# Antibody mutations at the surface of a DUF7718 protein

The target was a DUF7718 domain-containing protein from Chloroflexota, possibly a single domain of it.

Target sequence: MTEREFLIYLDPETRLCRYRHYHVSDGKEITEFRIQLEVLVKGEWYAVVRYDTAHGTPHRDILHPNGEQTKDWFEGYSVADVLTIGQSDIMENWPSYRDRFIKEMKK

Starting antibody Fv, numbered sequentially along each chain: VH: EVQLQESGAELVRPGTSVKMSCKAAGYTFTDYDIGWVKQRPGHGLEWIGDIDPSNGETNYNEKFKGKATLTADTSSSTAYMQLSSLTSEDSALYYCARRQWKTGPIMDYWGQGTLVTVSA VL: DIVMTQSPASLSASVGETVTITCRASENGPFYLTWYQQKQGKSPQLLVYNRNNRAEGVPSRFSGSGSGTQFSLKINSLQPEDFGSYYCQHIDLFSATFGTGTKLEIK

In silico complex, binder last:
Amino acid sequence: MTEREFLIYLDPETRLCRYRHYHVSDGKEITEFRIQLEVLVKGEWYAVVRYDTAHGTPHRDILHPNGEQTKDWFEGYSVADVLTIGQSDIMENWPSYRDRFIKEMKK
Amino acid sequence: EVQLQESGAELVRPGTSVKMSCKAAGYTFTDYDIGWVKQRPGHGLEWIGDIDPSNGETNYNEKFKGKATLTADTSSSTAYMQLSSLTSEDSALYYCARRQWKTGPIMDYWGQGTLVTVSA
Amino acid sequence: DIVMTQSPASLSASVGETVTITCRASENGPFYLTWYQQKQGKSPQLLVYNRNNRAEGVPSRFSGSGSGTQFSLKINSLQPEDFGSYYCQHIDLFSATFGTGTKLEIK
């Protein structure tokens, strides 16, 4: 069993948005993961969207500044497939996720 | 300073095997993977496989399964690659590289290469 | 398996010119796309990782971009030390695939 954890800045020039990655593998396949988009707002990091394997079934959490979450379940998908889907979603759509989160924040 | 020192050039006959080494210095050997890469003129770079020195786990390119065997010796901070059943197609420069995970699974430091020449 | 195709295979340019090298993936979206520079007779060196992050010590004239199946390395205002070969690499958690390579020569 191998665990890996790392951070990647999505906007390396400004460093306000980052991808946080965690996974467990058995040497052949990924057995657990947790990936998320984090956004720095007024000195604090917030998780904005997360894909993980908690609760046994891979799912996506849409996170809001008020603490509410929306879950989308990936029934019938493999762990590896959902990891790939989540990575692609975050890589392609992080500016939209950031802008939604910032718009939702109250001053 | 991170350094990967590979063993010297090898001149070998077809049908035999060869074992080359990659000695790591300047970092904690068991904290990073070691990857191996083949380079022939006109063929670019080919990934052979990786080894995690902390537990001995390996991942191989399917093309090199049965050809390459990766091992590591934590007491000497040295990774090894053995190539078996050598043919002229195995004549190449072989690099080891450190695969780091702090910013993703990338190869950040490379050895100088081991030249293998398989001569009939 | 994913195939990574680079273009052009070779390129002649003058010092001071701006050049762009491309890398195409046979399947959607390598997340950890990496670029290496190899000068004649030397080992490859990390240049750009995770698509658009410059490695430590790499000049700002190098920039990576792209998403989906299309990725680019741009070199602004070429310097004499920039001539050599460039390789992209798709990396996933268990494997890696190098691109076909681009040789950049002085005109």

All structures were predicted, and every effect on binding was judged from those models rather than measured.

## Step 1: Light-chain Tyr32→Phe and Leu93→Phe

Together, light-chain Tyr32→Phe and Leu93→Phe were expected to help, and the variant became the parent sequence. In CDR-L1, Phe32 still lay against target Phe6 and Ile8, but without the hydroxyl it gave up hydrogen bonds to target His21 and Gln87. In CDR-L3, Phe93 kept the leucine's contacts with target His23 and Ile30 and also reached Phe6 and His21. Elsewhere, heavy-chain Glu57 lost its hydrogen bond to target Thr2. Broader nonpolar contact may have outweighed the lost bonds, though this step could not separate the two mutations.

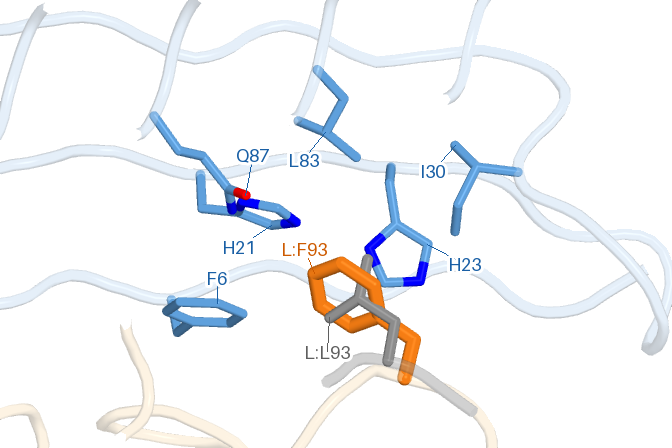
Light-chain Leu93→Phe, with the old side chain in gray, the new one in orange, and target residues including Phe6, His21, His23 and Ile30 in blue. Each close-up shows one of several predicted models, with close polar atoms joined by dashes; the description keeps to bonds found in a majority of the models.

## Step 2: Light-chain Phe94→Leu

Light-chain Phe94→Leu was expected to hurt, so the parent sequence stayed. The CDR-L3 phenylalanine had spread across target Ser25 and the loop from Gly27 to Ile30, whereas leucine touched only Glu29. Heavy-chain Glu57 regained its bond to target Thr2, but that did not make up the difference. Leucine is also hydrophobic, so what this loop favored was probably the reach and flat face of the ring.

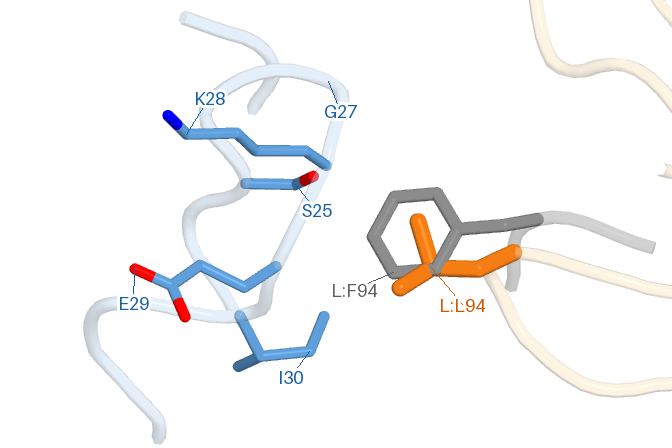
Light-chain Phe94→Leu beside target Ser25, Gly27, Lys28, Glu29 and Ile30.

## Step 3: Heavy-chain Lys102→Gln; light-chain Arg51→Leu, Phe93→Ser and Phe94→Asp

Heavy-chain Lys102→Gln, combined with light-chain Arg51→Leu, Phe93→Ser and Phe94→Asp, was expected to hurt badly and was dropped. The antibody could no longer be placed reliably, so there were no new contacts to read. In the parent sequence, heavy-chain Lys102 had only grazed target Phe6 and Leu7, and light-chain Arg51 had rested on target Met91. The likelier cause was the exchange of both CDR-L3 rings for small polar groups, which would strip the cover from target Ile30 and put an acid near Glu29.

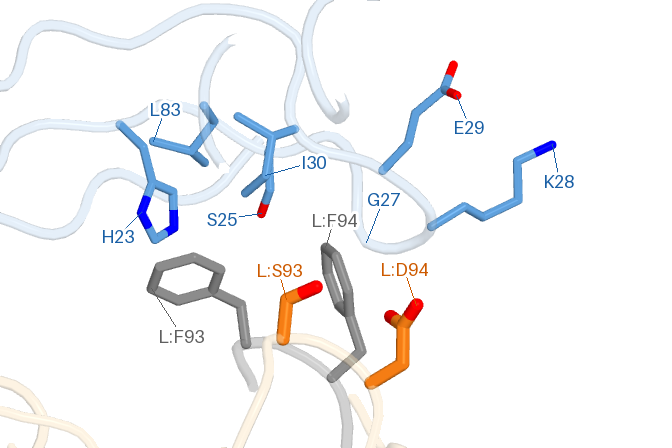
Light-chain Phe93→Ser and Phe94→Asp, overlaid on the parent's pose near target His23, Glu29 and Ile30.

## Step 4: Heavy-chain Lys102→Leu; light-chain Arg51→Ala, Ile91→Tyr and Phe93→Leu

Heavy-chain Lys102→Leu with light-chain Arg51→Ala, Ile91→Tyr and Phe93→Leu was expected to help, and all four were carried forward. Heavy-chain Leu102 brushed target Phe6 and Leu7 much as the lysine had. On the light chain, Ala51 lost the contact with target Met91, and position 91 made no lasting contact before or after. The restored Leu93 kept target His21, His23 and Ile30 but let go of Phe6.

Heavy-chain Trp101 picked up target His23, while light-chain Phe31 left target Tyr19 and Met91. These shifts did not clearly explain the gain, but they suggested that light-chain position 93 could do without a ring.

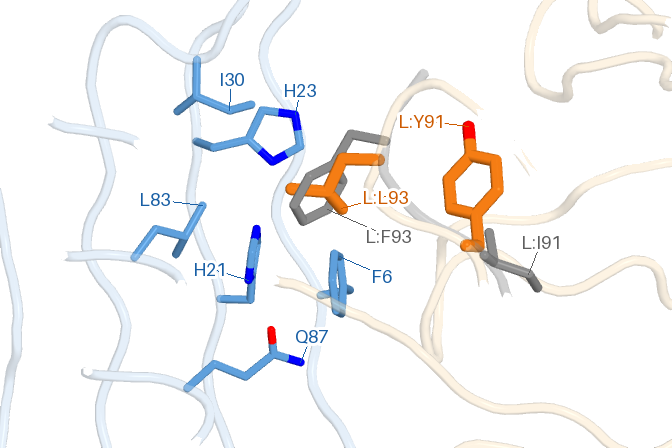
Light-chain Phe93→Leu and Ile91→Tyr, shown with target Phe6, His21, His23 and Ile30.

## Step 5: Heavy-chain Asp33→Glu and Gly104→Trp; light-chain Asn53→Val and Leu93→His

Heavy-chain Asp33→Glu and Gly104→Trp, made alongside light-chain Asn53→Val and Leu93→His, were expected to hurt severely. No dependable binding mode emerged, and none was kept.

Each mutation carried a plausible cost. On the heavy chain, Asp33 had formed a salt bridge with target Arg4 that a longer acid might misalign, and Gly104 had sat beside target Phe6 and Ile8, where tryptophan might not fit. On the light chain, Asn53 had hydrogen-bonded to the backbone of target Tyr9, which a valine side chain cannot do, and His93 would bring polarity next to target Ile30.

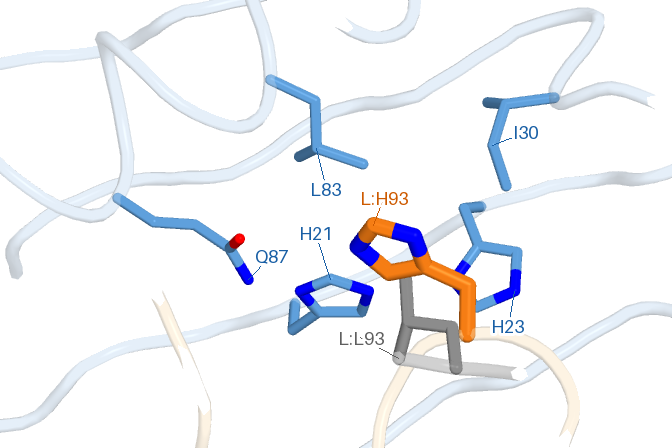
Light-chain Leu93→His near target His21, His23 and Ile30.

## Step 6: Light-chain Pro30→Val and Leu93→Gly

The pairing of light-chain Pro30→Val and Leu93→Gly was expected to hurt greatly, leaving the parent sequence unchanged. Pro30 had leaned on target Thr84, in a helix, and Leu93 had covered target His21, His23 and Ile30. Neither replacement held a steady contact. Glycine probably left a gap over the target's strands, and removing proline may have loosened CDR-L1, but their shares of the loss were unknown.

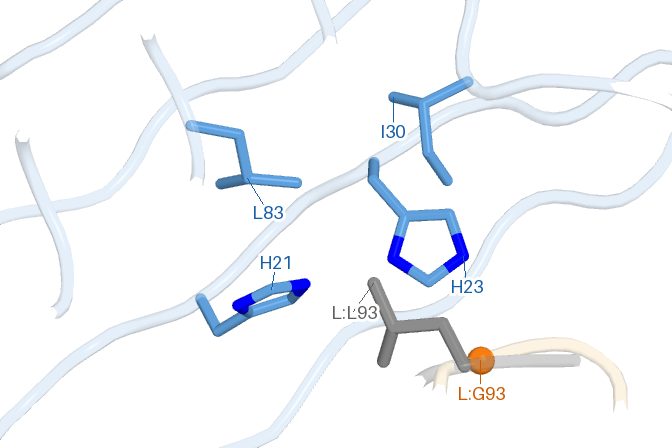
Light-chain Leu93→Gly with target His21, His23, Ile30 and Leu83.

## Step 7: Heavy-chain Asp33→Asn and Asn55→Ser; light-chain Pro30→Ala and Phe94→Leu

Heavy-chain Asp33→Asn and Asn55→Ser plus light-chain Pro30→Ala and Phe94→Leu were expected to hurt heavily and were discarded. The modelled docking became too uncertain to interpret. Neutralizing heavy-chain Asp33 removed a charge that had paired with target Arg4, whereas heavy-chain Asn55 had been only in slight contact with target Thr2. The light chain gave up both the proline against target Thr84 and the ring whose replacement had already been unfavorable in step 2. Several losses may have added up.

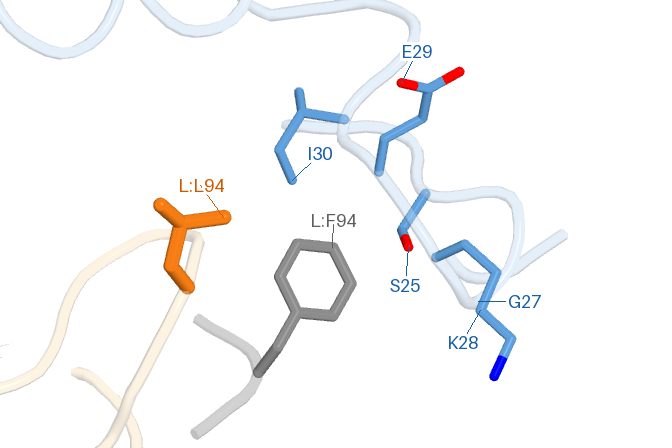
Light-chain Phe94→Leu, superposed on the parent's pose beside target Ser25 and Gly27 through Ile30.

## Step 8: Heavy-chain Trp101→Phe; light-chain Asn50→Asp

Heavy-chain Trp101→Phe and light-chain Asn50→Asp were expected to hurt a great deal, and neither was retained. Again the antibody found no trustworthy position. In CDR-H3, Trp101 had spanned target Arg4, Phe6 and His23, a stretch that a smaller ring might fail to bridge. In CDR-L2, Asn50 had lain against target Ile8, where a charged aspartate would be costly to bury. Either mutation could have been responsible.

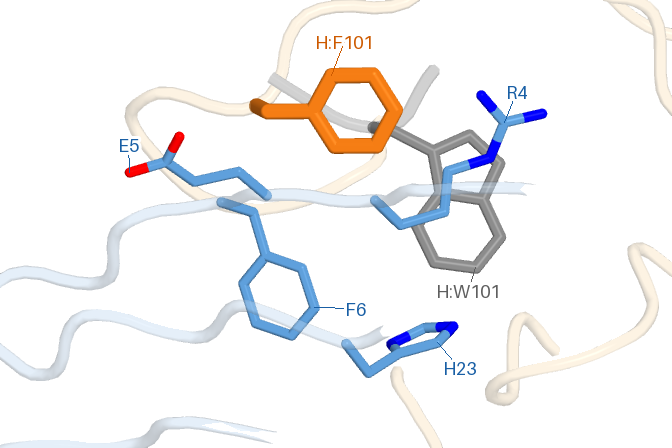
Heavy-chain Trp101→Phe next to target Arg4, Glu5, Phe6 and His23.

## Step 9: Heavy-chain Met107→Ile

On its own, heavy-chain Met107→Ile was expected to help, and it entered the parent sequence. Neither residue made a persistent contact with the target, so the contacts offered no explanation. A stiffer, branched side chain might have supported the base of CDR-H3, but that was conjecture.

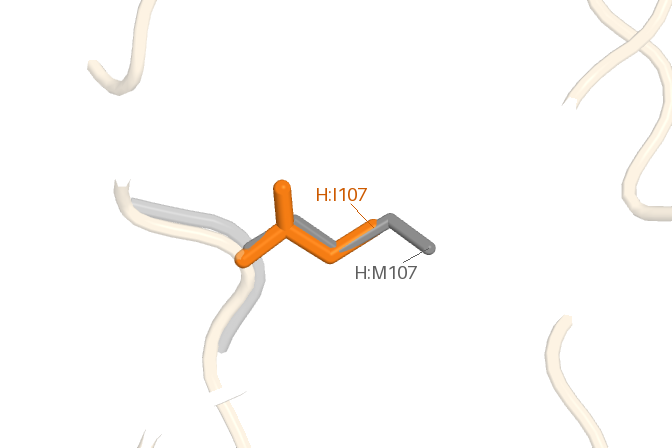
Heavy-chain Met107→Ile, with no target residue close enough to be drawn.

## Step 10: Heavy-chain Leu102→Trp

Heavy-chain Leu102→Trp was expected to make little difference, and leucine was kept. Leucine had skimmed target Phe6 and Leu7, while the tryptophan variant formed a backbone-to-backbone hydrogen bond with Leu7. That bond did not involve the indole, and the starting lysine had made it too, so the extra bulk seemed to buy nothing.

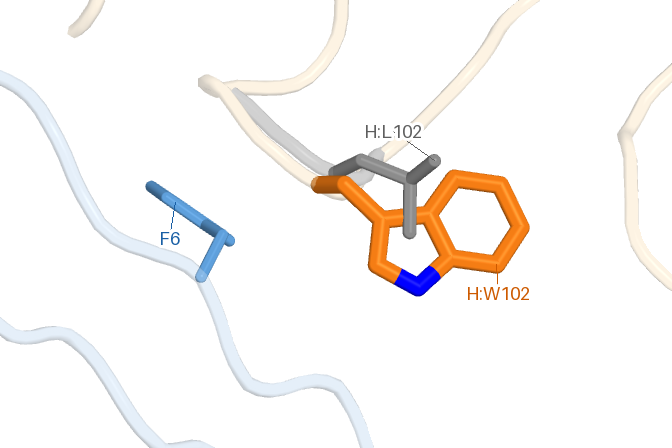
Heavy-chain Leu102→Trp beside target Phe6.

## Step 11: Light-chain Phe32→Tyr

The reversion light-chain Phe32→Tyr was expected to hurt and was not adopted. Tyrosine kept target Phe6 and Ile8 and added both packing and a hydrogen bond with Gln87. Heavy-chain Leu102 also gained the backbone bond to target Leu7, but light-chain Leu93 slipped off target Ile30. Accommodating the hydroxyl may have cost nonpolar contact nearby. In this background, the models favored phenylalanine despite its poorer hydrogen bonding.

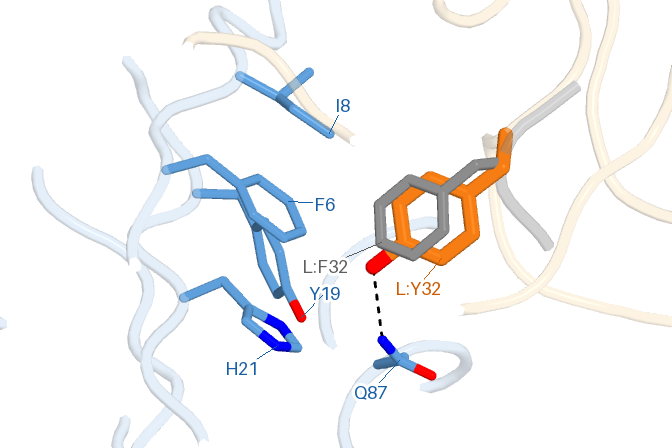
Light-chain Phe32→Tyr among target Phe6, Ile8, Tyr19, His21 and Gln87.

## Step 12: Heavy-chain Leu102→Lys; light-chain Phe32→Tyr

Heavy-chain Leu102→Lys together with light-chain Phe32→Tyr was expected neither to help nor to hurt, so the parent sequence stood. Heavy-chain Lys102 made the backbone bond to target Leu7. Light-chain Tyr32 stayed on target Phe6 and Ile8 and now hydrogen-bonded to Tyr19, His21 and Gln87, while light-chain Leu93 again lost target Ile30. Compared with step 11, the lysine appeared to offset the tyrosine's cost, perhaps by letting the hydroxyl settle better among its polar partners.

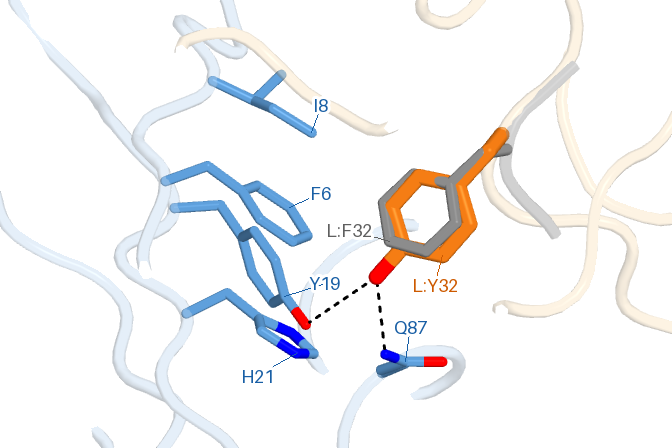
Light-chain Phe32→Tyr with target Tyr19, His21 and Gln87, as well as Phe6 and Ile8.

## Step 13: Heavy-chain Glu57→Arg; light-chain Gly29→Asn, Phe32→His and Arg54→Glu

Heavy-chain Glu57→Arg with light-chain Gly29→Asn, Phe32→His and Arg54→Glu was expected to hurt substantially, and the set was rejected. Heavy-chain Arg57 traded the bond to target Thr2 for one to the Asp26 backbone, plus contact with Gly27. On the light chain, Asn29 lost the glycine's faint contact with target Thr84, His32 left target Phe6 and Ile8 and merely grazed Gln87, and Glu54 broke the salt bridge to target Glu13.

Light-chain Pro30 moved from target Thr84 to Met91, and light-chain Phe31 took up target Ile8 and Tyr19, but heavy-chain Pro105 came off target Phe6. Uncovering Phe6 and reversing the charge facing Glu13 probably both contributed.

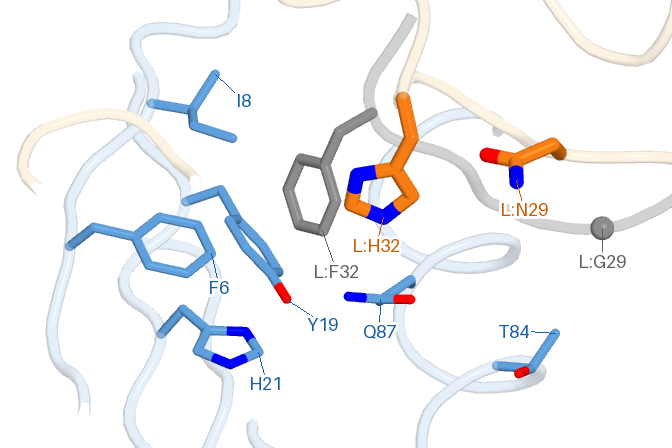
Light-chain Phe32→His and Gly29→Asn near target Phe6, Ile8, Thr84 and Gln87.

## Step 14: Heavy-chain Asn59→Glu and Thr103→Lys; light-chain Pro30→Ile and Phe94→Leu

Combining heavy-chain Asn59→Glu and Thr103→Lys with light-chain Pro30→Ile and Phe94→Leu was expected to hurt, and nothing was carried forward. Both heavy-chain positions stayed marginal, Glu59 near target Gly27 and Lys103 near target Leu7 and Ile8. Light-chain Ile30 lost the proline's contacts with target Thr84 and Gln87. Light-chain Leu94 held target Lys28 through Ile30 but missed Ser25, again covering less than the ring.

Heavy-chain Pro105 also left target Phe6. New contacts from heavy-chain Glu57 to the target Met1 backbone, and from light-chain Phe31 to target Gln87 and Met91, apparently did not compensate.

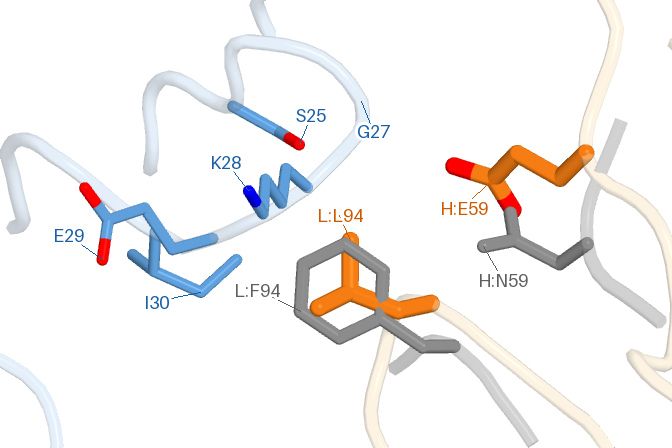
Light-chain Phe94→Leu and heavy-chain Asn59→Glu beside target Ser25 and Gly27 through Ile30.

## Step 15: Light-chain Phe32→Pro and Asn50→His

Light-chain Phe32→Pro and Asn50→His were expected to hurt markedly and were set aside. His50 kept the contact with target Ile8, but Pro32 abandoned target Phe6 and Ile8 for Met91. Light-chain Asn28 gained a hydrogen bond to target Glu92, and light-chain Phe31 met target Tyr19 and Gln87. Meanwhile, light-chain Pro30 lost target Thr84 and heavy-chain Pro105 lost target Phe6. The antibody seemed to have shifted, plausibly because proline could not replace the ring on the hydrophobic strand.

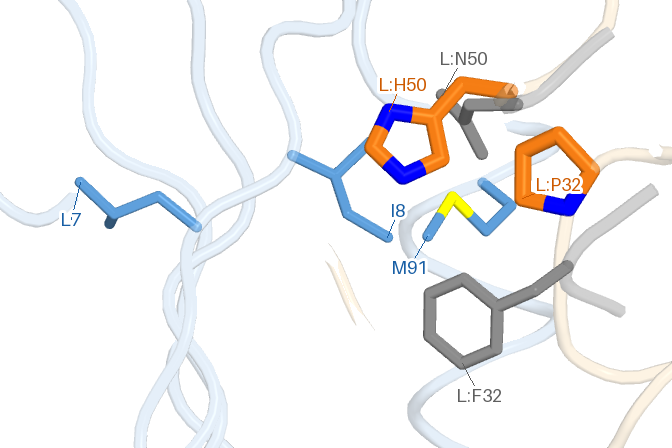
Light-chain Phe32→Pro and Asn50→His, with the parent antibody laid onto the new pose near target Leu7, Ile8 and Met91.

## Step 16: Heavy-chain Gly104→Tyr

Heavy-chain Gly104→Tyr alone was expected to hurt severely, so glycine stayed. The CDR-H3 glycine had only lightly touched target Phe6 and Ile8, yet with tyrosine no credible docking remained. As with the tryptophan in step 5, there may have been no room for a large side chain, or the loop may have needed glycine's backbone freedom.

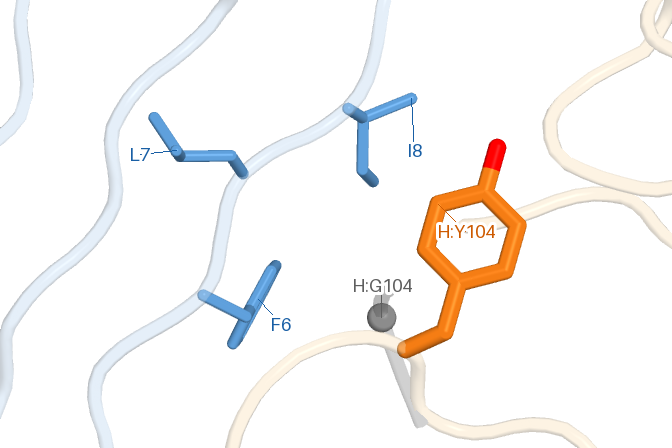
Heavy-chain Gly104→Tyr, placed on the parent's pose against target Phe6, Leu7 and Ile8.

## The final design and what the predictions favored

The best design was the parent sequence from step 9, which had a confidently modelled interface and was predicted to bind far better than the start. It carried heavy-chain Lys102→Leu and Met107→Ile and light-chain Tyr32→Phe, Arg51→Ala and Ile91→Tyr.

Final sequence: VH: EVQLQESGAELVRPGTSVKMSCKAAGYTFTDYDIGWVKQRPGHGLEWIGDIDPSNGETNYNEKFKGKATLTADTSSSTAYMQLSSLTSEDSALYYCARRQWLTGPIIDYWGQGTLVTVSA VL: DIVMTQSPASLSASVGETVTITCRASENGPFFLTWYQQKQGKSPQLLVYNANNRAEGVPSRFSGSGSGTQFSLKINSLQPEDFGSYYCQHYDLFSATFGTGTKLEIK

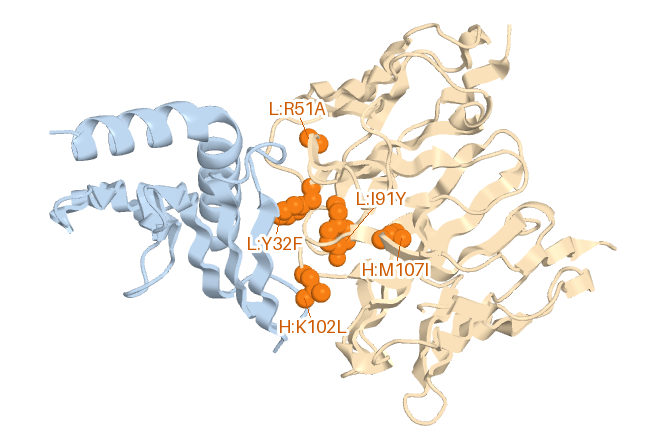
The whole final complex, with the target in pale blue, the antibody in pale orange and the side chains that differ from the start as orange spheres.

The predictions favored nonpolar cover over the target's strands. Heavy-chain Trp101 and Pro105 lay on target Phe6, and light-chain Phe32 covered target Phe6 and Ile8, with tyrosine matching it only alongside heavy-chain Lys102. Light-chain position 93 suited leucine or phenylalanine against target His23 and Ile30, and position 94 preferred a ring across target Ser25 to Ile30. Light-chain Pro30 reached the target helix at Thr84 and Gln87, where its replacements never showed a steady contact.

Around this core, the favored models kept complementary polar groups. Heavy-chain Asp33 and Asp52 paired with target Arg4, and heavy-chain Asn55 and Glu57 bonded to target Thr2. Light-chain Asn53 held the target Tyr9 backbone, and light-chain Arg54 paired with target Glu13. None of these was tested alone.

The clearest things to avoid were bulk at heavy-chain Gly104 and leucine in place of light-chain Phe94. Variants that put small or polar residues at light-chain position 93, put histidine or proline at light-chain position 32, or disturbed the salt bridges also fared poorly, though always with other mutations present. Extra hydrogen bonds alone did not improve predicted binding.